Side-chain swaps in an antibody Fv designed against a DUF317 domain-containing protein

Target, the DUF317 domain-containing protein of Actinomadura bangladeshensis: MQADRTWVVPQGDPAAVMDAVLRTLAALNWKDVTRQGWTVHARTGSRLAFRLWGAYLAPGRRRFPVRTTVSVASSPSGPAVTMSVAGDEGWYAVRLPIVDRLLAEAATTLHTALENATIHTANDTGY

Starting Fv (heavy chain H:, light chain L:, each numbered sequentially): VH: DVQLQESGPGLVKPSQSLSLTCTVTGYSITSMNYWNWIRQFPGNELEWMGYIYGDGNTDYNPSLKSRISITRDTSKNQFFLQLNPVTTEDTATYYCARIDSRPRGGGYWGQGTLVTVSA VL: DIKMTQSPSLMSASPGEKVTMTCSASSSISNVYWYQQKPRSSPKPWIYLTSNLASGVPARFSGSGSGTSYSLTISSMEAEDAATYYCQQRTVELYTFGAGTKLEIK

Folding the sequences together gives this model.
Amino acid sequence: MQADRTWVVPQGDPAAVMDAVLRTLAALNWKDVTRQGWTVHARTGSRLAFRLWGAYLAPGRRRFPVRTTVSVASSPSGPAVTMSVAGDEGWYAVRLPIVDRLLAEAATTLHTALENATIHTANDTGY
Amino acid sequence: DVQLQESGPGLVKPSQSLSLTCTVTGYSITSMNYWNWIRQFPGNELEWMGYIYGDGNTDYNPSLKSRISITRDTSKNQFFLQLNPVTTEDTATYYCARIDSRPRGGGYWGQGTLVTVSA
Amino acid sequence: DIKMTQSPSLMSASPGEKVTMTCSASSSISNVYWYQQKPRSSPKPWIYLTSNLASGVPARFSGSGSGTSYSLTISSMEAEDAATYYCQQRTVELYTFGAGTKLEIK
Repeated sequence: MQADRTWVVPQGDPAAVMDAVLRTLAALNWKDVTRQGWTVHARTGSRLAFRLWGAYLAPGRRRFPVRTTVSVASSPSGPAVTMSVAGDEGWYAVRLPIVDRLLAEAATTLHTALENATIHTANDTGY
Repeated sequence: DVQLQESGPGLVKPSQSLSLTCTVTGYSITSMNYWNWIRQFPGNELEWMGYIYGDGNTDYNPSLKSRISITRDTSKNQFFLQLNPVTTEDTATYYCARIDSRPRGGGYWGQGTLVTVSA
Repeated sequence: DIKMTQSPSLMSASPGEKVTMTCSASSSISNVYWYQQKPRSSPKPWIYLTSNLASGVPARFSGSGSGTSYSLTISSMEAEDAATYYCQQRTVELYTFGAGTKLEIK
């Protein structure tokens, strides 16, 4: 189960865009952040908390385990950002409507935050 | 007040290793910034060599990738260049620099150190 | 790799003259960065993201361009503007400098 998003930052700077990605992941409390060149991997949520409370209880829903990969590439129109979000439940990833919805919500939340932060690197407002 | 200063031998023999140190004061090299090595050849051409980012990740000029290593010692707030092996074509002034996407505080370049590669 | 070509390699201007120098990329890029270098000094950031002045740069400087063609303009030359100016592009693969334009005062 995976959700993908791609957008371009017109007039952006690749290093500034990557910095915005890293700062956004930190601000949203993503963990295990690793960077390989222009690709970043990170995780959030808790397999243990999700196993304890499940998808139908708020503690479980707030702790839904997700992994992301974010890449920055050059393009003629500006840096292109590719975001991939997948469930990080491990061996018991069951295809339920609630789990699909939790994944979509996580992907939308991250995408909105990343797009806003990366687009702001192109605006000369003090960033 | 951020200050960068290069240090190392000014003369290196061909086929040996070039090693330089950049000492940073007034700012942590573990911050989310890019810590670069750039060189300027006798004809004034500038070449970006590579960087180490605040998290320790590196990226190198593809033309140098087989010969270059950039490392750091966070306890001393220093980062290092190693280029091995060298030839006379590596004779240049070597700069360390923090290159920001938005350089609001001006430039953070060292004063440069000349390295001559000769027998 | 993207090659950056600066033109002219050398130019002179009298005080008060308008100065324009160019930087061309071998393929389309998003932004250009300009540096000023005086003798015995390291390069200084001058213009970033094509058109934004770095801290301390006089307002007589401007930058413009898009795609493969970029320029740095001085609206009215002053003696302190005599220097070598370098353009730079930044991709995820490589940062590449132009060969520089040396600007002299007449």

All structures and binding effects were computed, not measured.

Trial 1. L:Val92→Leu in CDR-L3 was predicted to stabilize the complex and became the baseline. Leucine kept valine's packing against target Pro14, Trp38 and Ala73, but gave up Val72 and the backbone hydrogen bonds to Trp38 and Ser74. Elsewhere, contacts shifted in both directions, including a new backbone hydrogen bond from H:Met32 to target Arg23. The longer side chain may have fitted this nonpolar patch better.

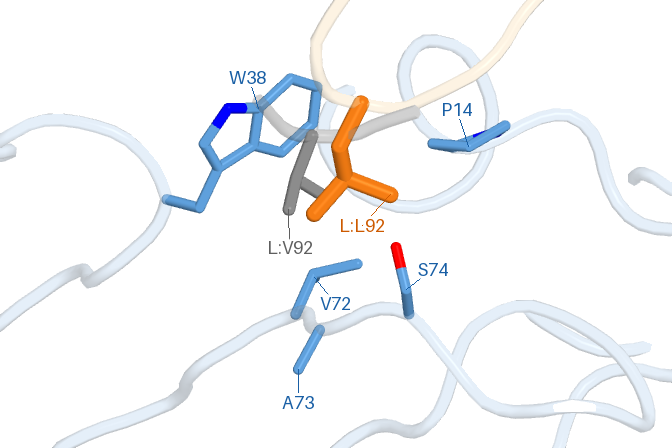
L:Val92→Leu with target Pro14, Trp38, Val72, Ala73 and Ser74 (old side chain gray, new orange, target blue). Each close-up shows one of several predicted models, with close polar atoms joined by dashes; the discussion ignores those that don't recur across predictions.

Trial 2. L:Asn31→Thr in CDR-L1 left the ranking essentially unchanged and was not kept. A hydrogen bond to the backbone of target Gln11 gave way to packing on Asp13, while L:Ser30 gained a bond to the Gly12 backbone, perhaps in compensation.

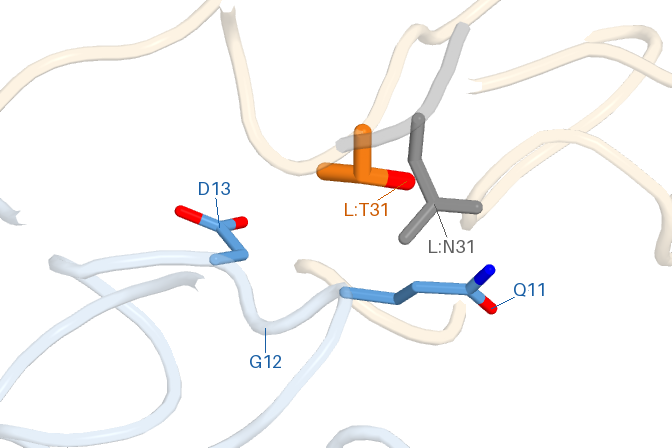
L:Asn31→Thr with target Gln11, Gly12 and Asp13.

Trial 3. H:Arg102→Ser in CDR-H3 ranked far lower. Arginine had hydrogen-bonded to the backbone of target His120 and Asn123 and packed against Thr121 and Tyr127; serine only grazed Tyr127. A long hydrogen-bond donor appeared necessary to reach this helix end, where backbone carbonyls are typically exposed.

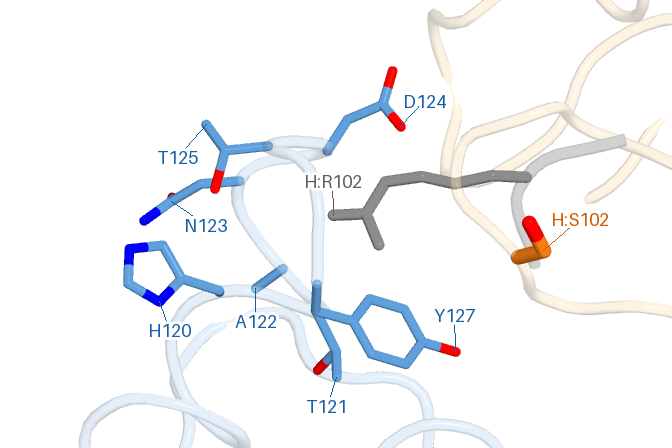
H:Arg102→Ser with target His120 through Thr125 and Tyr127.

Trial 4. H:Met32→Lys in CDR-H1 was predicted to destabilize the complex severely. Methionine had rested against target Leu22 and Arg23, whereas the lysine variant could not be placed reliably. A positive charge was probably ill suited to a site between a leucine and an arginine.

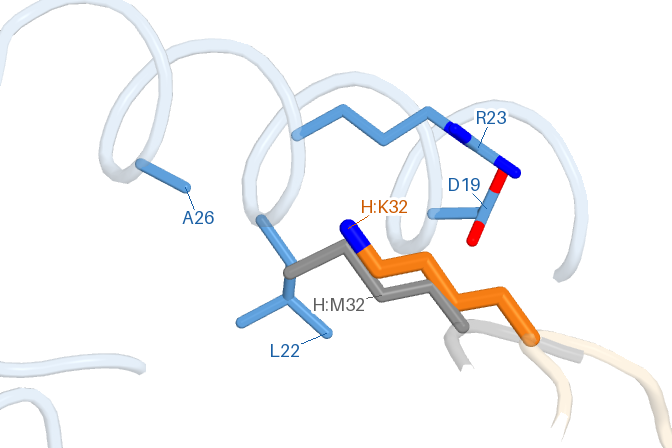
H:Met32→Lys with target Asp19, Leu22, Arg23 and Ala26.

Trial 5. H:Tyr51→Arg in CDR-H2 was predicted to be very harmful. Tyrosine had made only marginal contact with target Arg35 and Trp38, yet its replacement left the binding mode uncertain. Repulsion from Arg35 or loss of the ring could have been responsible.

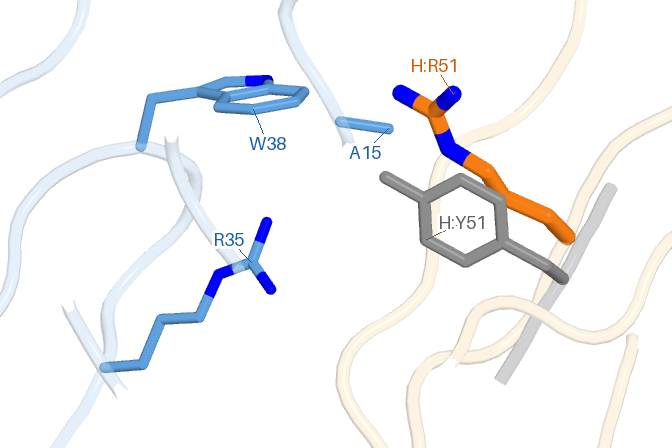
H:Tyr51→Arg with target Ala15, Arg35 and Trp38.

Trial 6. H:Tyr51→Leu also ranked far lower, again without a dependable pose. Because leucine is neutral, charge could not account for both results. Tyrosine's slight contacts explained little, but its ring may have supported the surrounding binder loops.

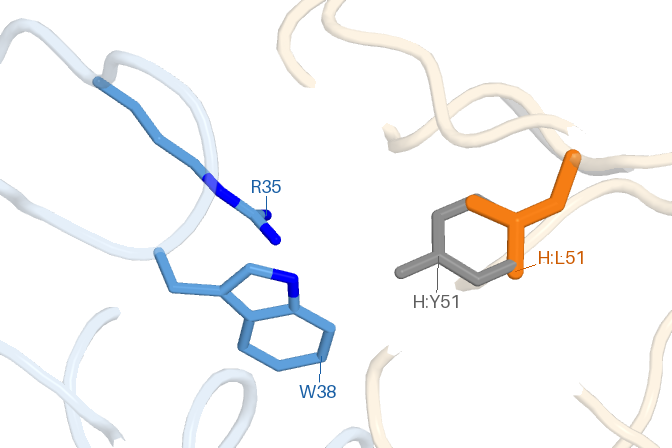
H:Tyr51→Leu, laid onto the baseline pose, with target Arg35 and Trp38.

Trial 7. L:Leu49→Ser in CDR-L2 was predicted to be harmful. Leucine had brushed target Gln11, Thr121, Ala122 and Asn123. Serine made no lasting contact, and L:Asn52 lost its packing on target Asp124, suggesting that nonpolar bulk helped seat this edge of the interface.

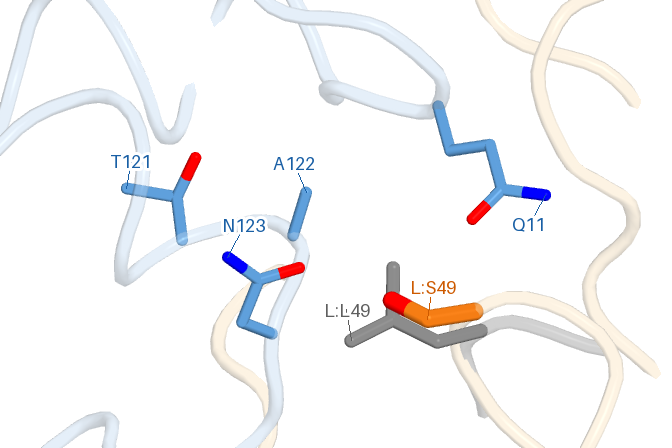
L:Leu49→Ser with target Gln11, Thr121, Ala122 and Asn123.

Trial 8. H:Asp55→Ser + H:Arg102→Gly, in CDR-H2 and CDR-H3, ranked far below the baseline. The swaps removed the side chains that had formed a salt bridge with target Arg35 and bonded to the His120 and Asn123 backbone, and no convincing pose emerged. Given trial 3, losing arginine might have sufficed; the cost of losing aspartate was not isolated.

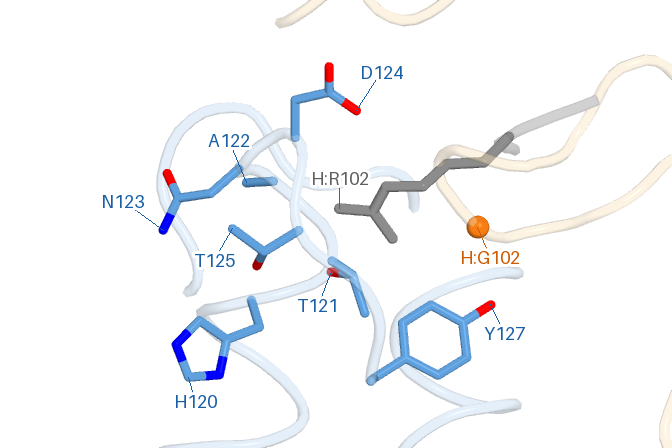
H:Arg102→Gly, laid onto the baseline pose, with target His120 through Thr125 and Tyr127.

Trial 9. L:Thr91→Gly in CDR-L3 was predicted to be helpful and was carried forward with L:Leu92. Both residues merely skimmed target Pro14. L:Ser30 gained a hydrogen bond to the target Gly12 backbone, while L:Arg90 lost its packing and salt bridge with Asp13. These contacts gave no clear explanation, although glycine's flexibility may have let the loop settle more comfortably.

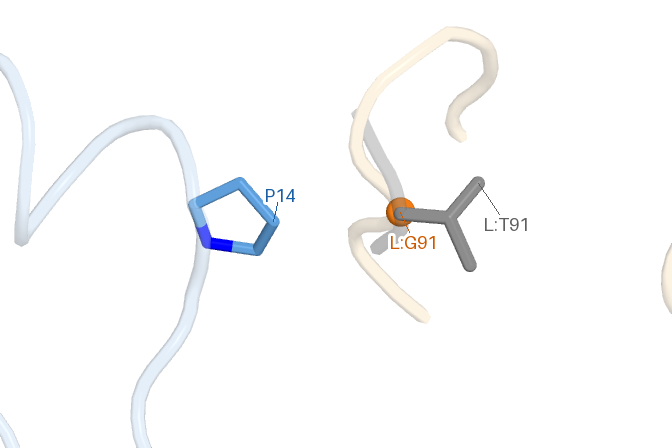
L:Thr91→Gly with target Pro14.

Trial 10. H:Met32→Phe + H:Asp100→Thr, in CDR-H1 and CDR-H3, ranked higher, and both swaps joined the baseline. Phenylalanine preserved the contacts with target Leu22 and Arg23 and reached Ala26 as well, covering more of the helix face. Neither residue at H:100 engaged the target steadily, but nearby H:Arg102 gained a hydrogen bond to the target His120 backbone and no longer lay close to the like-charged Arg23. Either swap could have supplied the benefit.

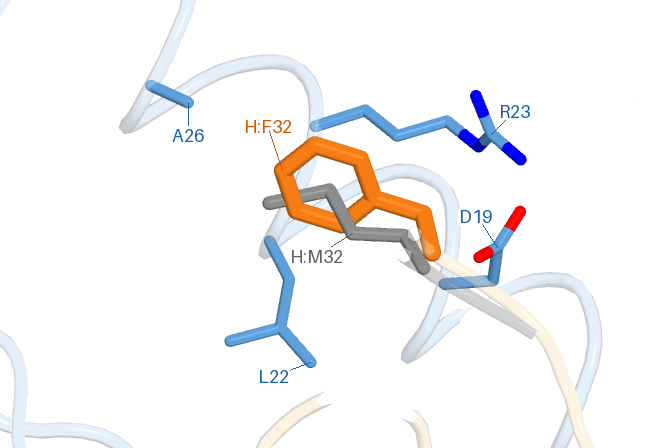
H:Met32→Phe with target Asp19, Leu22, Arg23 and Ala26.

Trial 11. H:Arg104→His + L:Tyr95→Arg, in CDR-H3 and CDR-L3, was predicted to destabilize the complex. Histidine lightly touched target Tyr127, where arginine had held no stable contact. L:Arg95 grazed target Asp13 in addition to tyrosine's partner, Ala15. L:Arg90 regained its salt bridge with Asp13, but L:Tyr33 stopped packing there and L:Ser30 lost its bond to Gly12. The two swaps' effects could not be separated here.

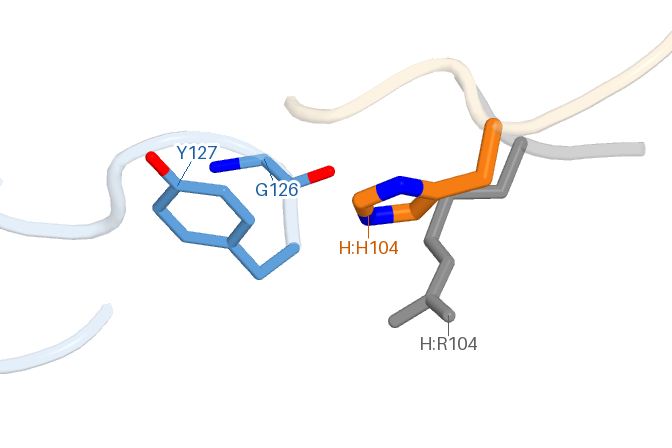
H:Arg104→His with target Gly126 and Tyr127.

Trial 12. With L:Arg90→Val in CDR-L3, the design ranked far lower. Both side chains made only faint contact with target Asp13 and Pro14. Despite some new contacts, three heavy-chain links disappeared: H:Phe32's backbone bond to target Arg23, H:Asp55's salt bridge with Arg35 and H:Arg102's bond to His120. Such distant losses suggested that arginine helped position the Fv as a whole.

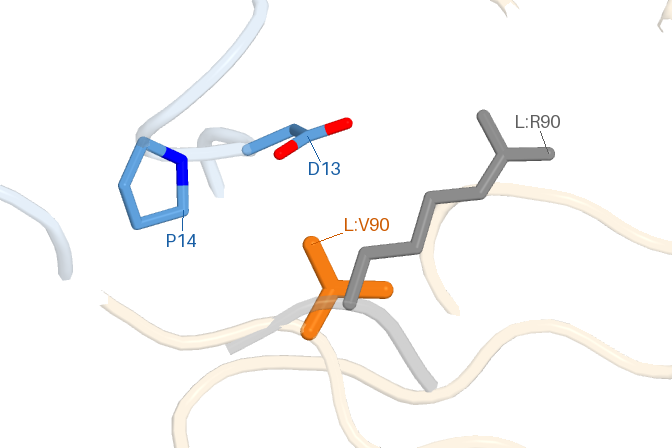
L:Arg90→Val with target Asp13 and Pro14.

Trial 13. L:Asn31→Thr + L:Tyr95→Arg was predicted to be harmless but brought no gain, so the baseline stood. Threonine lost the hydrogen bond to the target Gln11 backbone and only brushed Gln11 and Gly12; arginine, like tyrosine, skimmed Ala15. New packing of L:Leu49 on target Ala122 and a restored salt bridge between L:Arg90 and Asp13 may have offset the loss.

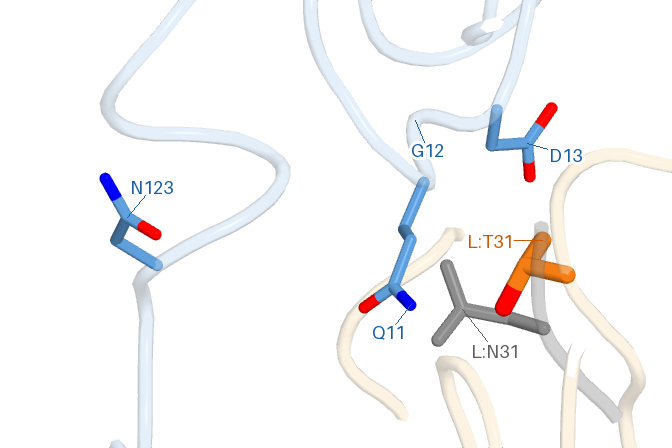
L:Asn31→Thr with target Gln11, Gly12, Asp13 and Asn123.

Trial 14. L:Tyr95→Arg alone was predicted to be harmful. It exchanged a slight contact with target Ala15 for a salt bridge with Asp13, which L:Arg90 also engaged. The hydrogen bond from L:Ser30 to the target Gly12 backbone was lost, as in trial 11 but not trial 13. That bond may have mattered more than the added charge pairs, which carry a desolvation cost.

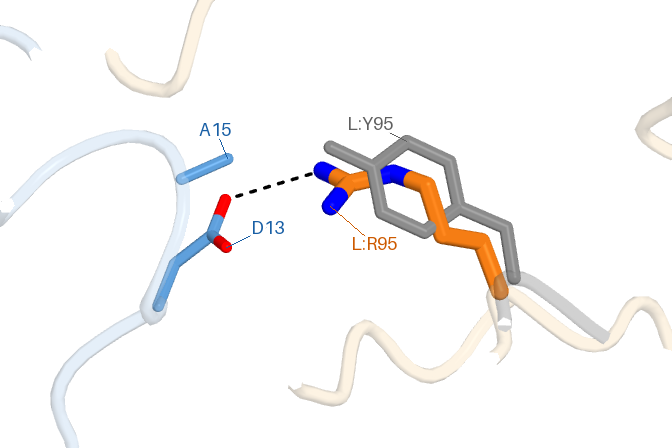
L:Tyr95→Arg with target Asp13 and Ala15.

Trial 15. L:Arg90→Asn + L:Tyr95→Leu was predicted to destabilize the complex greatly. The original CDR-L3 residues had only lightly touched target Asp13, Pro14 and Ala15, yet the variant had no trustworthy pose. This agreed with the sensitivity of L:Arg90 in trial 12, although leucine could also have contributed.

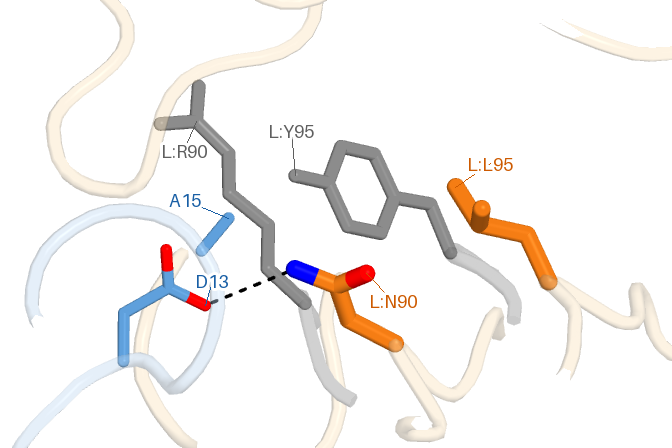
L:Arg90→Asn + L:Tyr95→Leu with target Asp13 and Ala15.

Trial 16. H:Asn57→His in CDR-H2 ranked about level with the baseline and was not adopted. Histidine lost asparagine's hydrogen bond to target Arg35 but still packed against it and also reached Gly37, apparently an even exchange.

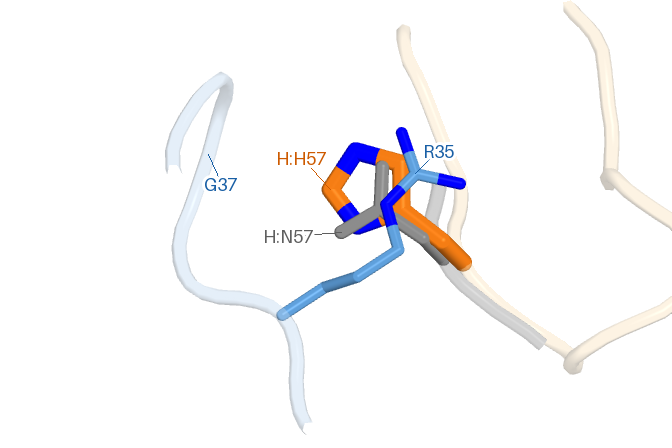
H:Asn57→His with target Arg35 and Gly37.

Trial 17. H:Phe32→Met + H:Arg102→Gly ranked far lower. Methionine retained target Leu22 and Arg23 but lost Ala26. Glycine forfeited the hydrogen bonds to the target His120 and Ala122 backbone, while H:Pro103 began packing on Tyr127. Trial 3 made the missing arginine the likelier cause, though the swaps were not separated.

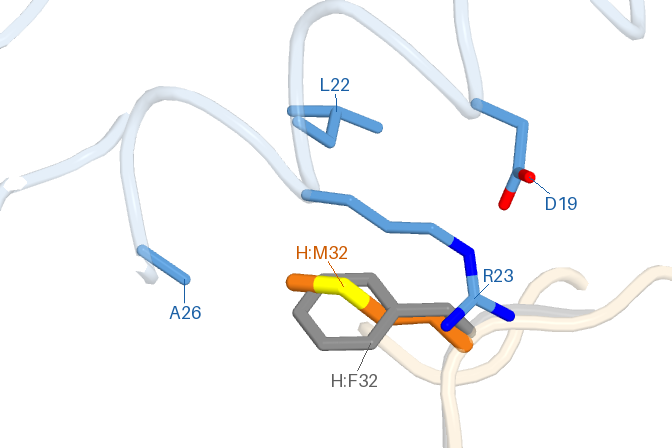
H:Phe32→Met with target Asp19, Leu22, Arg23 and Ala26.

The best design was the baseline from trial 10, carrying L:Val92→Leu + L:Thr91→Gly + H:Met32→Phe + H:Asp100→Thr. It ranked far higher than the start, with a confidently predicted interface.

Final sequence: VH: DVQLQESGPGLVKPSQSLSLTCTVTGYSITSFNYWNWIRQFPGNELEWMGYIYGDGNTDYNPSLKSRISITRDTSKNQFFLQLNPVTTEDTATYYCARITSRPRGGGYWGQGTLVTVSA VL: DIKMTQSPSLMSASPGEKVTMTCSASSSISNVYWYQQKPRSSPKPWIYLTSNLASGVPARFSGSGSGTSYSLTISSMEAEDAATYYCQQRGLELYTFGAGTKLEIK

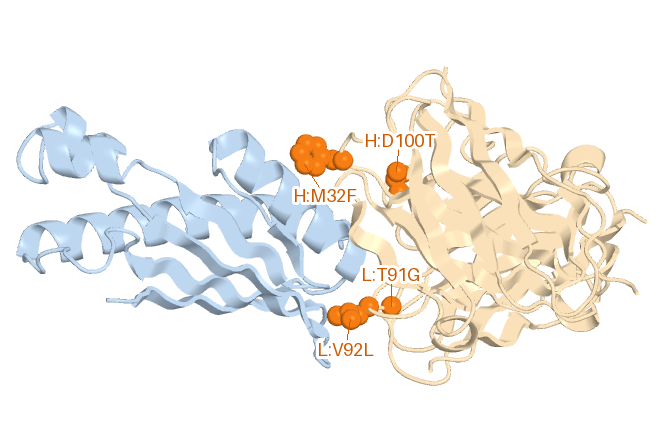
The final complex, with the target pale blue, the binder pale orange and side chains that differ from the start as orange spheres.

Overall, the predictions favored nonpolar side chains on two target patches: leucine at L:92 against Pro14, Trp38 and Ala73, and phenylalanine at H:32 (introduced together with H:Thr100) against Leu22, Arg23 and Ala26. They also favored a long donor, H:Arg102, for the target backbone around His120, glycine at L:91, and retention of H:Tyr51, L:Leu49 and L:Arg90 despite their modest contacts. In the final model, H:Asp55 and H:Asn57 held target Arg35, while H:Tyr34, H:Tyr53 and L:Tyr33, none of them varied, hydrogen-bonded to the Ala15 backbone, Asp19 and Asp13, respectively. L:Ser30 and L:Asn31 bonded to the target Gln11–Gly12 backbone. Threonine at L:31 and histidine at H:57 were tolerated. The predictions argued against lysine at H:32, short side chains at H:102, and adding arginine at L:95 on its own, even though it paired with target Asp13.